Substitutions in an antibody Fv against a DUF1871 protein

The starting design is an antibody Fv, with a heavy chain (HC) and a light chain (LC), modelled against a largely helical surface of a DUF1871 domain-containing protein from Botrimarina mediterranea. All structures and binding outcomes here are computed, and none is measured.

Target sequence: MRRVTGPQIEMVRPVLNKWDPIGVSQYVADEYDAYIADVVSLLLDGRSRDEIAAYLYRLGTEQIGLSGDQDRCLAAADKLLALDLPTEEY

Starting design: VH: QVQLQESGGGLVNLGGSMTLSCVASGFNIDTYEMSWVRQTPEKTLELVAAIAPFVDLPYYPDTLKGRVTISRDNAKKTLYLQMSSLNFEDTALYYCARSEFLSHAMDYWGQGTTVTVSS VL: DIELTQSPPSLPVSLGDQVSISCRSSQSDKYSIYEKFIHWYLQKPGQSPKLVIYKVSNLASGVPDRFSGSGSGTDFTLKISRVAAEDLGLYFCSQSLYQPKTFGSGTKLEIK

Here is the predicted structure of the unmutated complex.
């Protein structure tokens, strides 16, 4: 697992806030900050669209207790994979 | 009720290897970040390894990389730590801990298992 | 690694005292995410650490309201308004966002 940098975290944060299965992002912008580092690590490790979507799906259903929304998770994974993460120093 | 119980500690020789186990009950270890944290004789707490929820994505501190492996067996609800090339600085009380999703804090710790490295 | 330095390392008290324990980080998170993942643990003698405060200021379940947490940037504080016997032990701050997760140097709260 590679060391995650601040610029990488800041690029991922808006995508996770828009994914927002709880619906609180406009009031609490940092709701998903706890797991930004995991998402950055998945992207840097070259994980597939389906693997990233499964991570988000299980996060929503198993940690948050929601019914799940596979299409939302796949859409978020597509946006995450489209990011050009900076490879600069930490 | 969440419980974590470490085992596998004891006296090990300098340069040797160890495998520690942590049996979890009351939750699914696949769904939480799980960590090994050690407490030195000076009472300093240090992360030894972590593994992400849902995926086999381990983390190792740079000072331990190459001689430590974290893994889990979800069917047995057991977290493992393997360490090799043990030195005197590895003498510590080893805890497994669970990180809670919303708080991102280690909300449950086991009782610990002691590893003593001797010559 | 983010280094967390606690002050004081030892804090002798009388029961009923008001006390503060300080935690200072080696660098601030310029995106503000780091400061929201500061936690406090208490390790009572012979026990494993237990979560007291998470995300700077939130009390963990079962923690009495005489405990409070505050801070921002690089400086964080745990306060106990009236120290009780069950509050004695070793306190650690921790940060949980950047790997490796790190723990403070520790503060021993003990009877004078």
């Amino acid at each position: 697992m590679r060391r995650v940098t601040g610029p990488q975290i800041e690029m991922v944060r808006p995508v996770l806030n828009k994914w927002d299965p709880i619906g609180v992002s406009q009031y609490v912008a940092d709701e998903y900050d706890a797991y930004i580092a995991d998402v950055v690590s998945l992207l840097l490790d070259g994980r597939s669209r389906d693997e990233i979507a499964a991570y988000l799906y299980r996060l929503g259903t198993e940690q948050i207790g929601l019914s799940g929304d596979q299409d939302r998770c796949l859409a978020a994974a597509d946006k995450l994979l489209a990011l050009d993460l900076p490879t600069e120093e930490y | 009720q969440v419980q974590l119980q470490e085992s596998g500690g004891g006296l090990v020789n300098l340069g040797g290897s160890m495998t520690l186990s942590c049996v979890a009950s009351g939750f699914n270890i696949d769904t939480y970040e799980m960590s090994w944290v050690r407490q030195t004789p000076e009472k300093t707490l240090e992360l030894v390894a972590a593994i992400a929820p849902f995926v086999d994505l381990p983390y190792y501190p740079d000072t331990l990389k190459g001689r430590v492996t974290i893994s889990r067996d979800n069917a047995k609800k057991t977290l493992y730590l393997q360490m090799s090339s043990l030195n005197f600085e590895d003498t510590a009380l080893y805890y497994c801990a669970r990180s809670e999703f919303l708080s991102h804090a280690m909300d449950y710790w086991g009782q610990g298992t002691t590893v003593t490295v001797s010559s | 690694d983010i280094e967390l330095t606690q002050s004081p390392p030892s804090l002798p008290v009388s029961l009923g005292d008001q006390v503060s324990i300080s935690c200072r980080s080696s660098q601030s998170d310029k995106y503000s995410i780091y400061e929201k993942f500061i936690h406090w643990y208490l390790q009572k003698p012979g026990q494993s650490p237990k979560l007291v405060i998470y995300k700077v200021s939130n009390l963990a379940s079962g923690v009495p309201d005489r405990f409070s947490g505050s801070g921002s940037g690089t400086d964080f504080t745990l306060k106990i308004s009236r120290v009780a016997a069950e509050d004695l032990g070793l306190y650690f701050c921790s940060q949980s966002l950047y790997q490796p997760k790190t723990f403070g140097s520790g503060t021993k709260l003990e009877i004078k």

Numbering is sequential along each chain rather than by an antibody scheme. HC CDR2 lies against the target's Ser41, Leu42 and the helical stretch from Tyr55 to Gln63, while HC CDR3 sits by the target's Ala34 and Tyr35. The LC loops cover target residues from Gly6 to Arg13 and from Asp30 to Ala34. Framework residues HC Asp62 and LC Asp1 form salt bridges with the target's Arg3. This design is the first running best.

HC Phe101, in CDR3, packs against the target's Tyr35, Leu59, Gln63 and Ile64. What happens with HC F101D? The substitution is predicted to improve binding and joins the running best. Asp101 keeps only the Gln63 contact, but elsewhere HC Leu57 reaches target Asp45, LC Tyr98 reaches target Thr5, and LC Lys36 forms a salt bridge with target Asp33. Removing the bulky ring may let the whole Fv settle more comfortably.

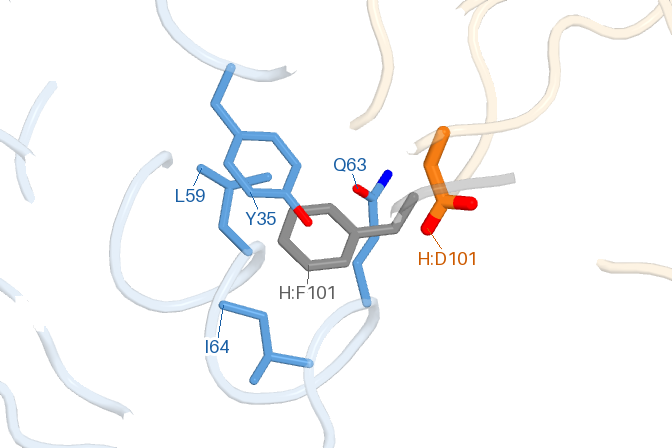
HC F101D near target Tyr35, Leu59, Gln63 and Ile64, with the old side chain gray, the new one orange and target residues blue. Each close-up shows one of several predicted models, with close polar atoms joined by dashes; the text goes by what most predictions agree on, which may be fewer bonds.

In CDR2, HC Phe54 lies against the target's Tyr55, Arg58, Leu59, Glu62 and Gln63. How does HC F54T fare? It is predicted to weaken binding greatly and is dropped. The model cannot place the variant with confidence. A short, polar threonine probably cannot cover the surface that tyrosine, leucine and the stems of the long polar side chains offer to a ring.

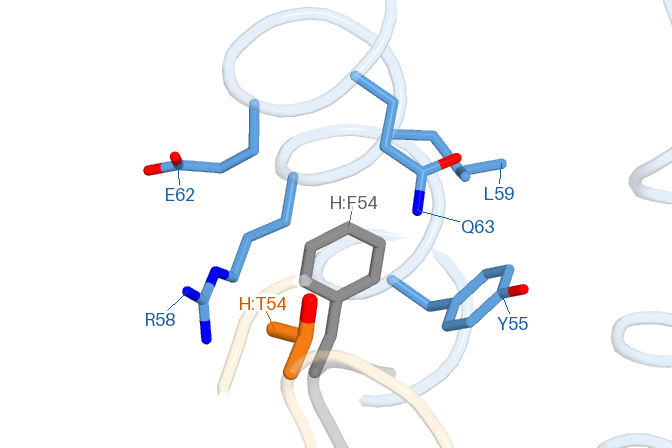
HC F54T, overlaid on the earlier pose, with target Tyr55, Arg58, Leu59, Glu62 and Gln63.

LC Leu97, in CDR3, rests on the target's Ile9. What does LC L97K do? By the model, this variant is far less likely to bind, so leucine stays. No reliable pose emerges. The likely cost is putting a charge against a hydrophobic residue, where it would lose water without gaining a partner.

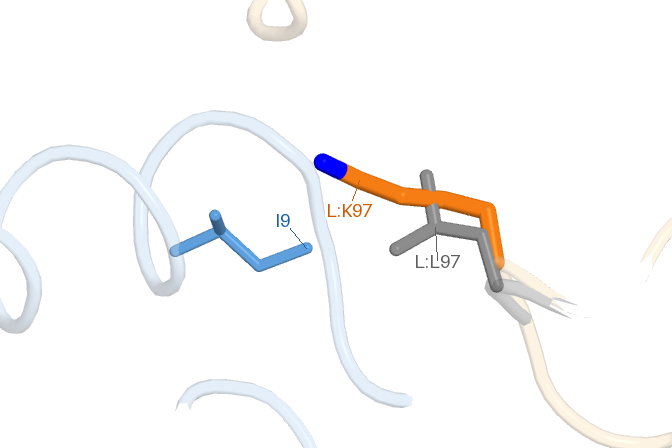
LC L97K, overlaid on the earlier pose, beside target Ile9.

HC Pro53 grazes the target's Asp38, Tyr55 and Gln63, and LC Tyr98 packs against its Thr5 and Ile9. What comes of HC P53G + LC Y98I? The pair is computed to be strongly unfavorable and is discarded. The complex has no dependable arrangement. Glycine may loosen the loop carrying HC Phe54, and isoleucine lacks tyrosine's flat face, but this step cannot separate the effects.

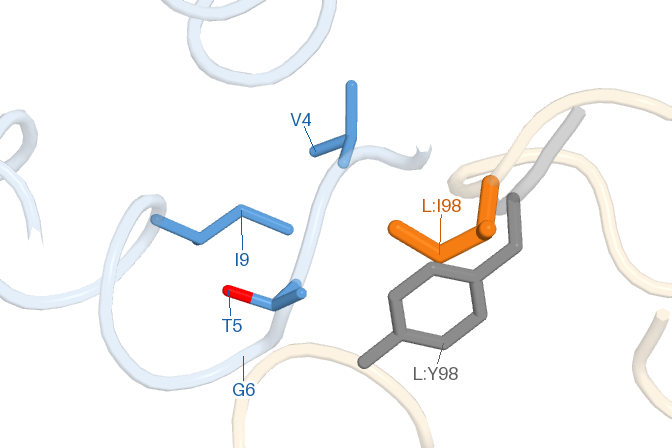
LC Y98I with target Val4, Thr5, Gly6 and Ile9.

HC Asp30, in CDR1, forms a salt bridge with the target's Arg58, beside HC Phe54 on the Tyr55 to Gln63 stretch. How does the design respond to HC D30W + HC F54M? Together they are predicted to impair binding severely, and neither is kept. The binder's placement becomes uncertain. Tryptophan cannot form the salt bridge and methionine is no rigid ring, so either could be responsible.

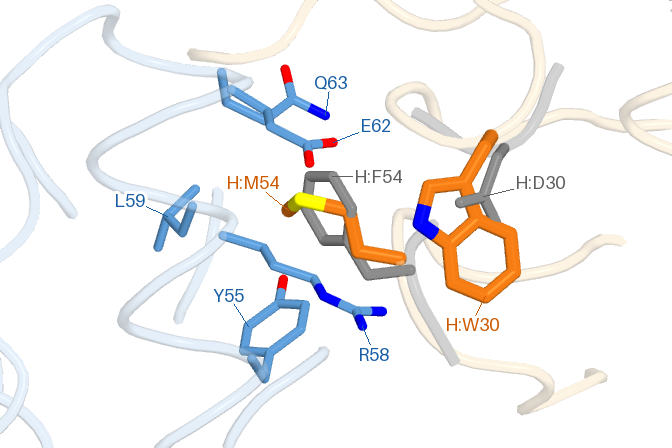
HC D30W + HC F54M with target Tyr55, Arg58, Leu59, Glu62 and Gln63.

HC Leu102, in CDR3, only brushes the target's Ala34 and Tyr35. What is the effect of HC L102G? Binding is predicted to weaken sharply, and the running best stands. The model finds no convincing pose, which the loss of such faint contacts does not explain. Glycine's backbone freedom may unsettle the loop.

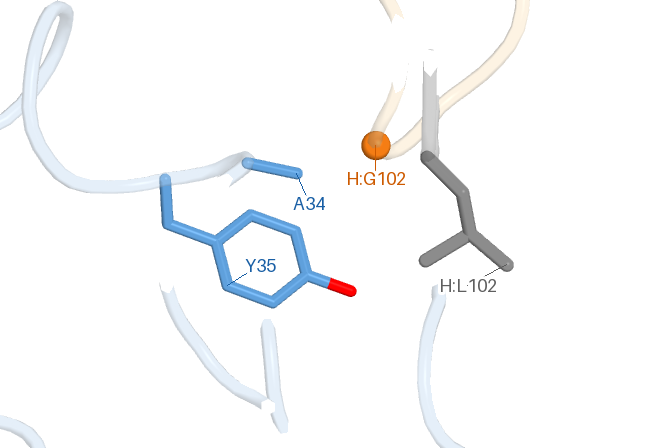
HC L102G, overlaid on the earlier pose, with target Ala34 and Tyr35.

LC Tyr98, in CDR3, covers the target's Thr5 and Ile9. What follows from LC Y98R? The substitution is computed to be highly unfavorable and is set aside. Its docking is unresolved. A flexible cation is probably a poor replacement for a ring on this uncharged patch, especially with the target's Arg3 close in sequence.

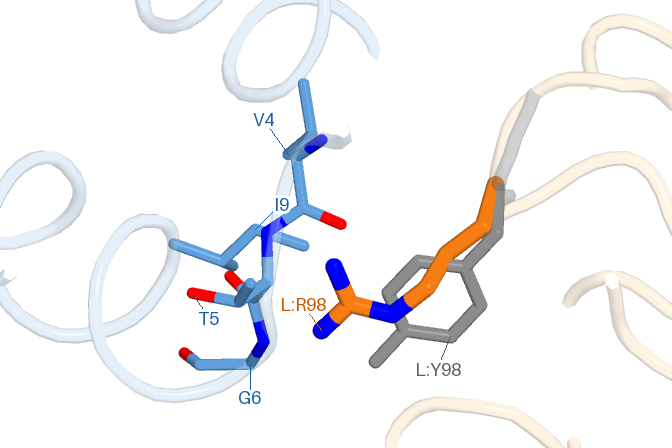
LC Y98R, overlaid on the earlier pose, with target Val4, Thr5, Gly6 and Ile9.

The next residue along, LC Gln99, makes glancing contact with the target's Arg3. How does LC Q99W turn out? It is predicted to impair binding and is not retained. Trp99 packs against target Met1, while HC Tyr59 gains a hydrogen bond to target Asp38 and contact with Ser41. However, HC Val55 leaves target Leu42, LC Tyr98 leaves target Thr5, and LC Lys36 loses its salt bridge to target Asp33. The large ring seems to shift the Fv, costing more than it adds.

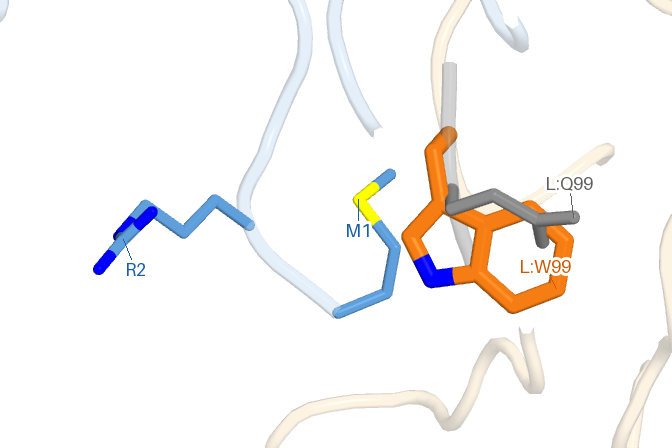
LC Q99W with target Met1 and Arg2.

HC Leu102 still skims the target's Ala34 and Tyr35. What about its isomer, in HC L102I? The model makes this variant less likely to bind, so it is passed over. Ile102 touches the same residues just as lightly, but HC Val55 loses its packing against target Leu42 and Tyr55. Branching next to the backbone may alter the loop and tilt the binder.

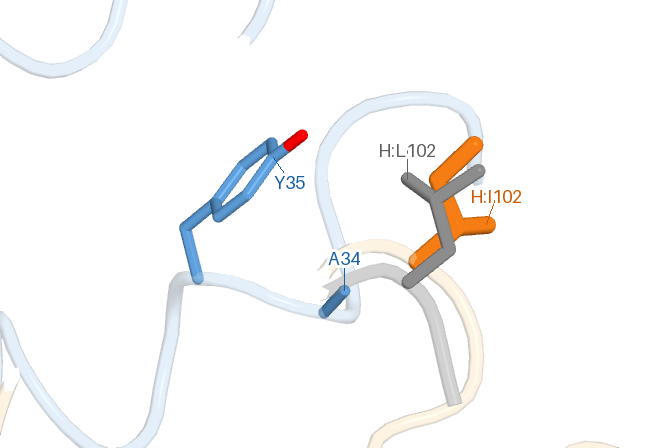
HC L102I with target Ala34 and Tyr35.

HC Phe54 sits on the target's Tyr55 to Gln63 stretch, and LC Ile33, in CDR1, now lightly touches its Ile9, Arg13 and Asp33. What results from HC F54W + LC I33V? The combination is predicted to weaken binding greatly and is dropped. No pose can be trusted. Tryptophan may be too large for the phenylalanine site, though a contribution from the shorter valine cannot be excluded.

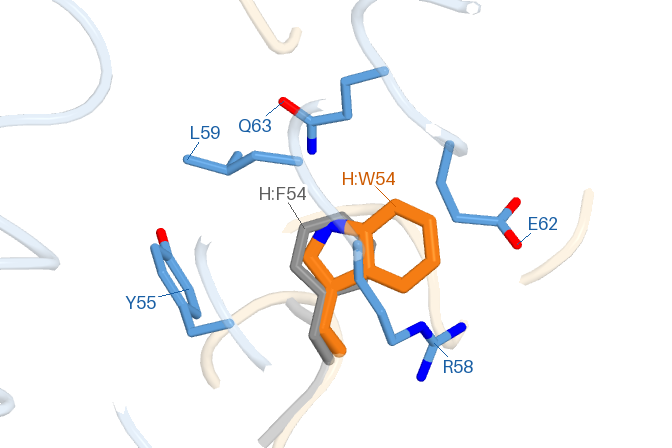
HC F54W, overlaid on the earlier pose, with target Tyr55, Arg58, Leu59, Glu62 and Gln63.

HC Asp30 pairs with the target's Arg58, and LC Tyr98 lies on its Thr5 and Ile9. Where does HC D30E + LC Y98F lead? The variant is much less likely to bind, by the model, and the running best is unchanged. The complex is not confidently placed, although both substitutions are conservative. The longer acid or the missing hydroxyl could matter, but the earlier contacts give no clear explanation.

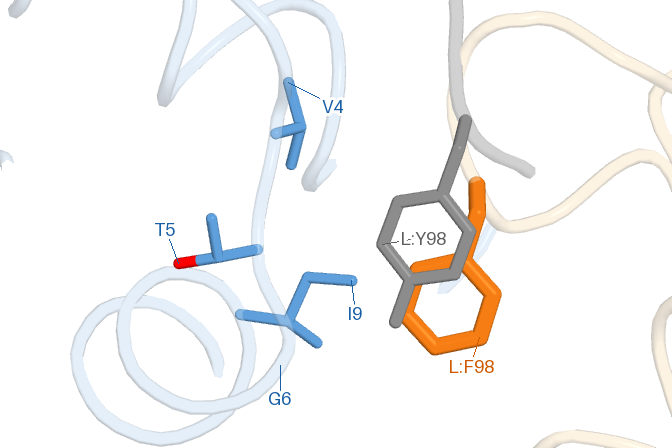
LC Y98F with target Val4, Thr5, Gly6 and Ile9.

HC Ala52, in CDR2, has no consistent contact with the target. What does HC A52M bring? It is predicted to strengthen binding greatly and is carried forward. Met52 packs against the target's Asp38, Leu42 and Tyr55, apparently filling space that alanine leaves empty. HC Glu33 also moves away from the like-charged target Asp38. These gains seem to outweigh losing HC Asp56's backbone hydrogen bond to target Arg47 and LC Lys36's packing against target Asp30.

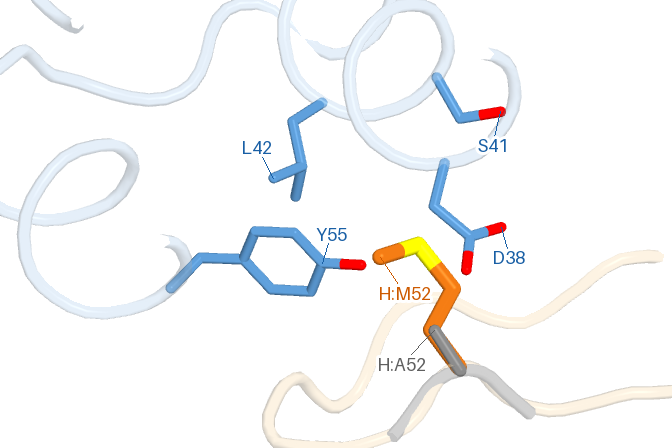
HC A52M with target Asp38, Ser41, Leu42 and Tyr55.

HC Tyr59, in CDR2, packs against the target's Met1, while HC Leu102 remains at the edge of its Ala34 and Tyr35. How does HC Y59F + HC L102K compare? The pair is computed to be favorable, and both enter the running best. Phe59 has no stable target contact, but Lys102 forms a salt bridge with target Glu31. HC Asp101 gains a hydrogen bond to target Tyr35, although HC Glu33 is again near target Asp38. The salt bridge is a plausible cause, since lysine is long and flexible enough to reach the acid, but neither substitution is tested alone.

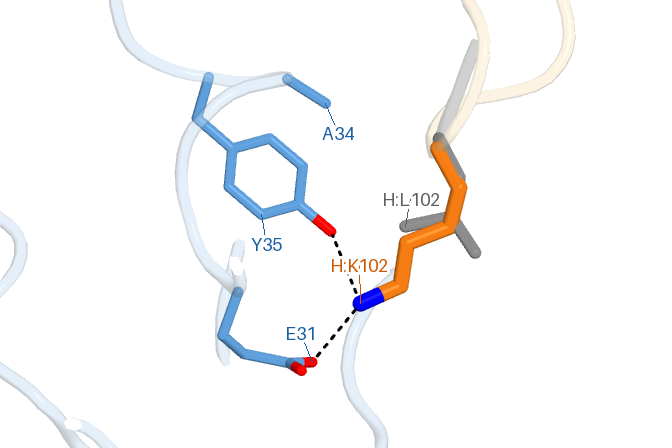
HC L102K with target Glu31, Ala34 and Tyr35.

HC Asp101 now hydrogen bonds to the target's Tyr35 and packs against its Gln63. What happens with HC D101E? Predicted binding is about the same, so aspartate stays. Glu101 keeps the Gln63 contact without the hydrogen bond, and HC Thr31 loses its packing against target Glu62. Neither lost interaction appears to count for much.

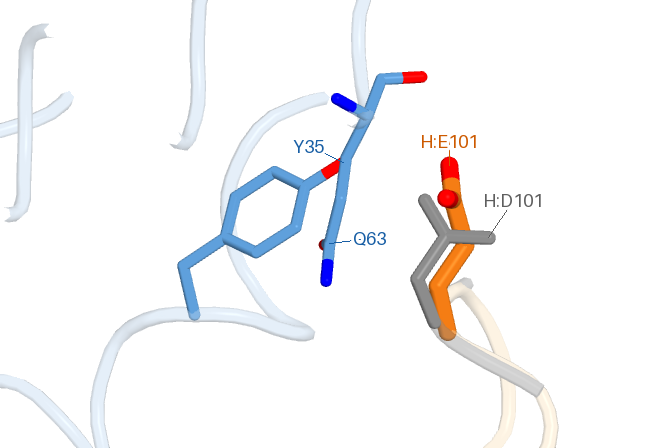
HC D101E with target Tyr35 and Gln63.

HC Asp30 still holds its salt bridge to the target's Arg58. What does HC D30E do by itself? It is computed to be roughly neutral and is not adopted. Glu30 keeps the salt bridge, while HC Asp101 loses its hydrogen bond to target Tyr35. Either acid seems to serve. This casts suspicion on LC Y98F in the earlier pair, although the surrounding design has changed since then.

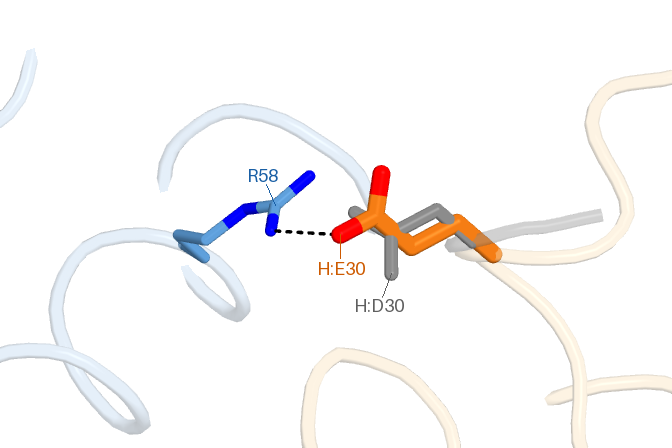
HC D30E with target Arg58.

HC Pro58, in CDR2, grazes the target's Met1, and HC Asp101 contacts its Tyr35 and Gln63. What is the result of HC P58K + HC D101P? The pair is predicted to improve binding and is kept. Lys58 hardly touches Met1 either, and Pro101 retains the Gln63 packing without the hydrogen bond. HC Phe59 now packs against target Met1 and Ser41, and LC Tyr98 reaches target Val4. Removing one proline may relax CDR2 while adding another stiffens CDR3, but the credit cannot be divided.

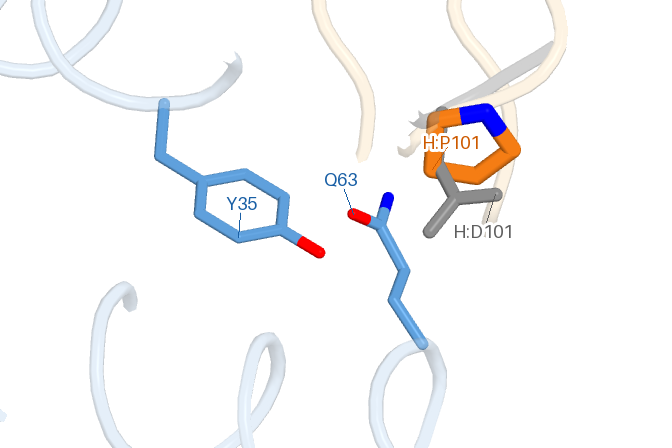
HC D101P with target Tyr35 and Gln63.

The overall best carries HC A52M + P58K + Y59F + F101P + L102K, with the LC unchanged. It is far more likely to bind than the starting design, by the model, and its predicted interface is confident.

Final design: VH: QVQLQESGGGLVNLGGSMTLSCVASGFNIDTYEMSWVRQTPEKTLELVAAIMPFVDLKFYPDTLKGRVTISRDNAKKTLYLQMSSLNFEDTALYYCARSEPKSHAMDYWGQGTTVTVSS VL: DIELTQSPPSLPVSLGDQVSISCRSSQSDKYSIYEKFIHWYLQKPGQSPKLVIYKVSNLASGVPDRFSGSGSGTDFTLKISRVAAEDLGLYFCSQSLYQPKTFGSGTKLEIK

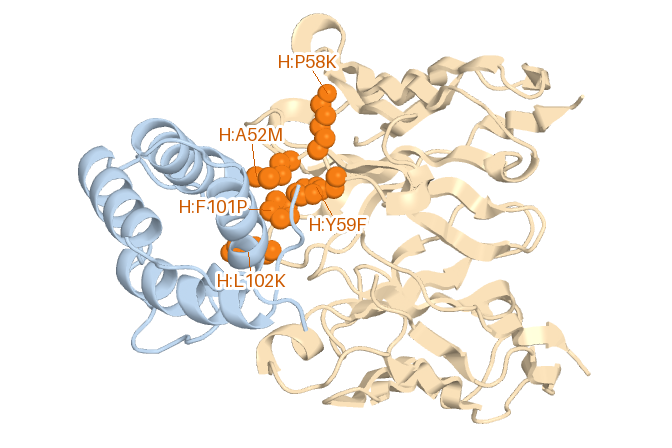
The final complex, with the target pale blue, the binder pale orange and side chains that differ from the start as orange spheres.

The predictions favor a hydrophobic center in HC CDR2, with phenylalanine at 54 against the target's Tyr55 to Gln63 stretch and methionine at 52 reaching its Leu42 and Tyr55. On the LC, they favor Leu97 and Tyr98 over the target's Ile9 patch. Around these they favor complementary charges: either acid at HC 30 for target Arg58 and, less certainly, lysine at HC 102 for target Glu31. At HC 101, aspartate is preferred to phenylalanine, and proline also fits in the company of HC Lys58.

The predictions argue against a small polar residue at HC 54, a positive charge at LC 97 or 98, tryptophan at LC 99, and glycine or isoleucine at HC 102. Other replacements of HC Phe54 and LC Tyr98 also look risky, though they are seen only in pairs.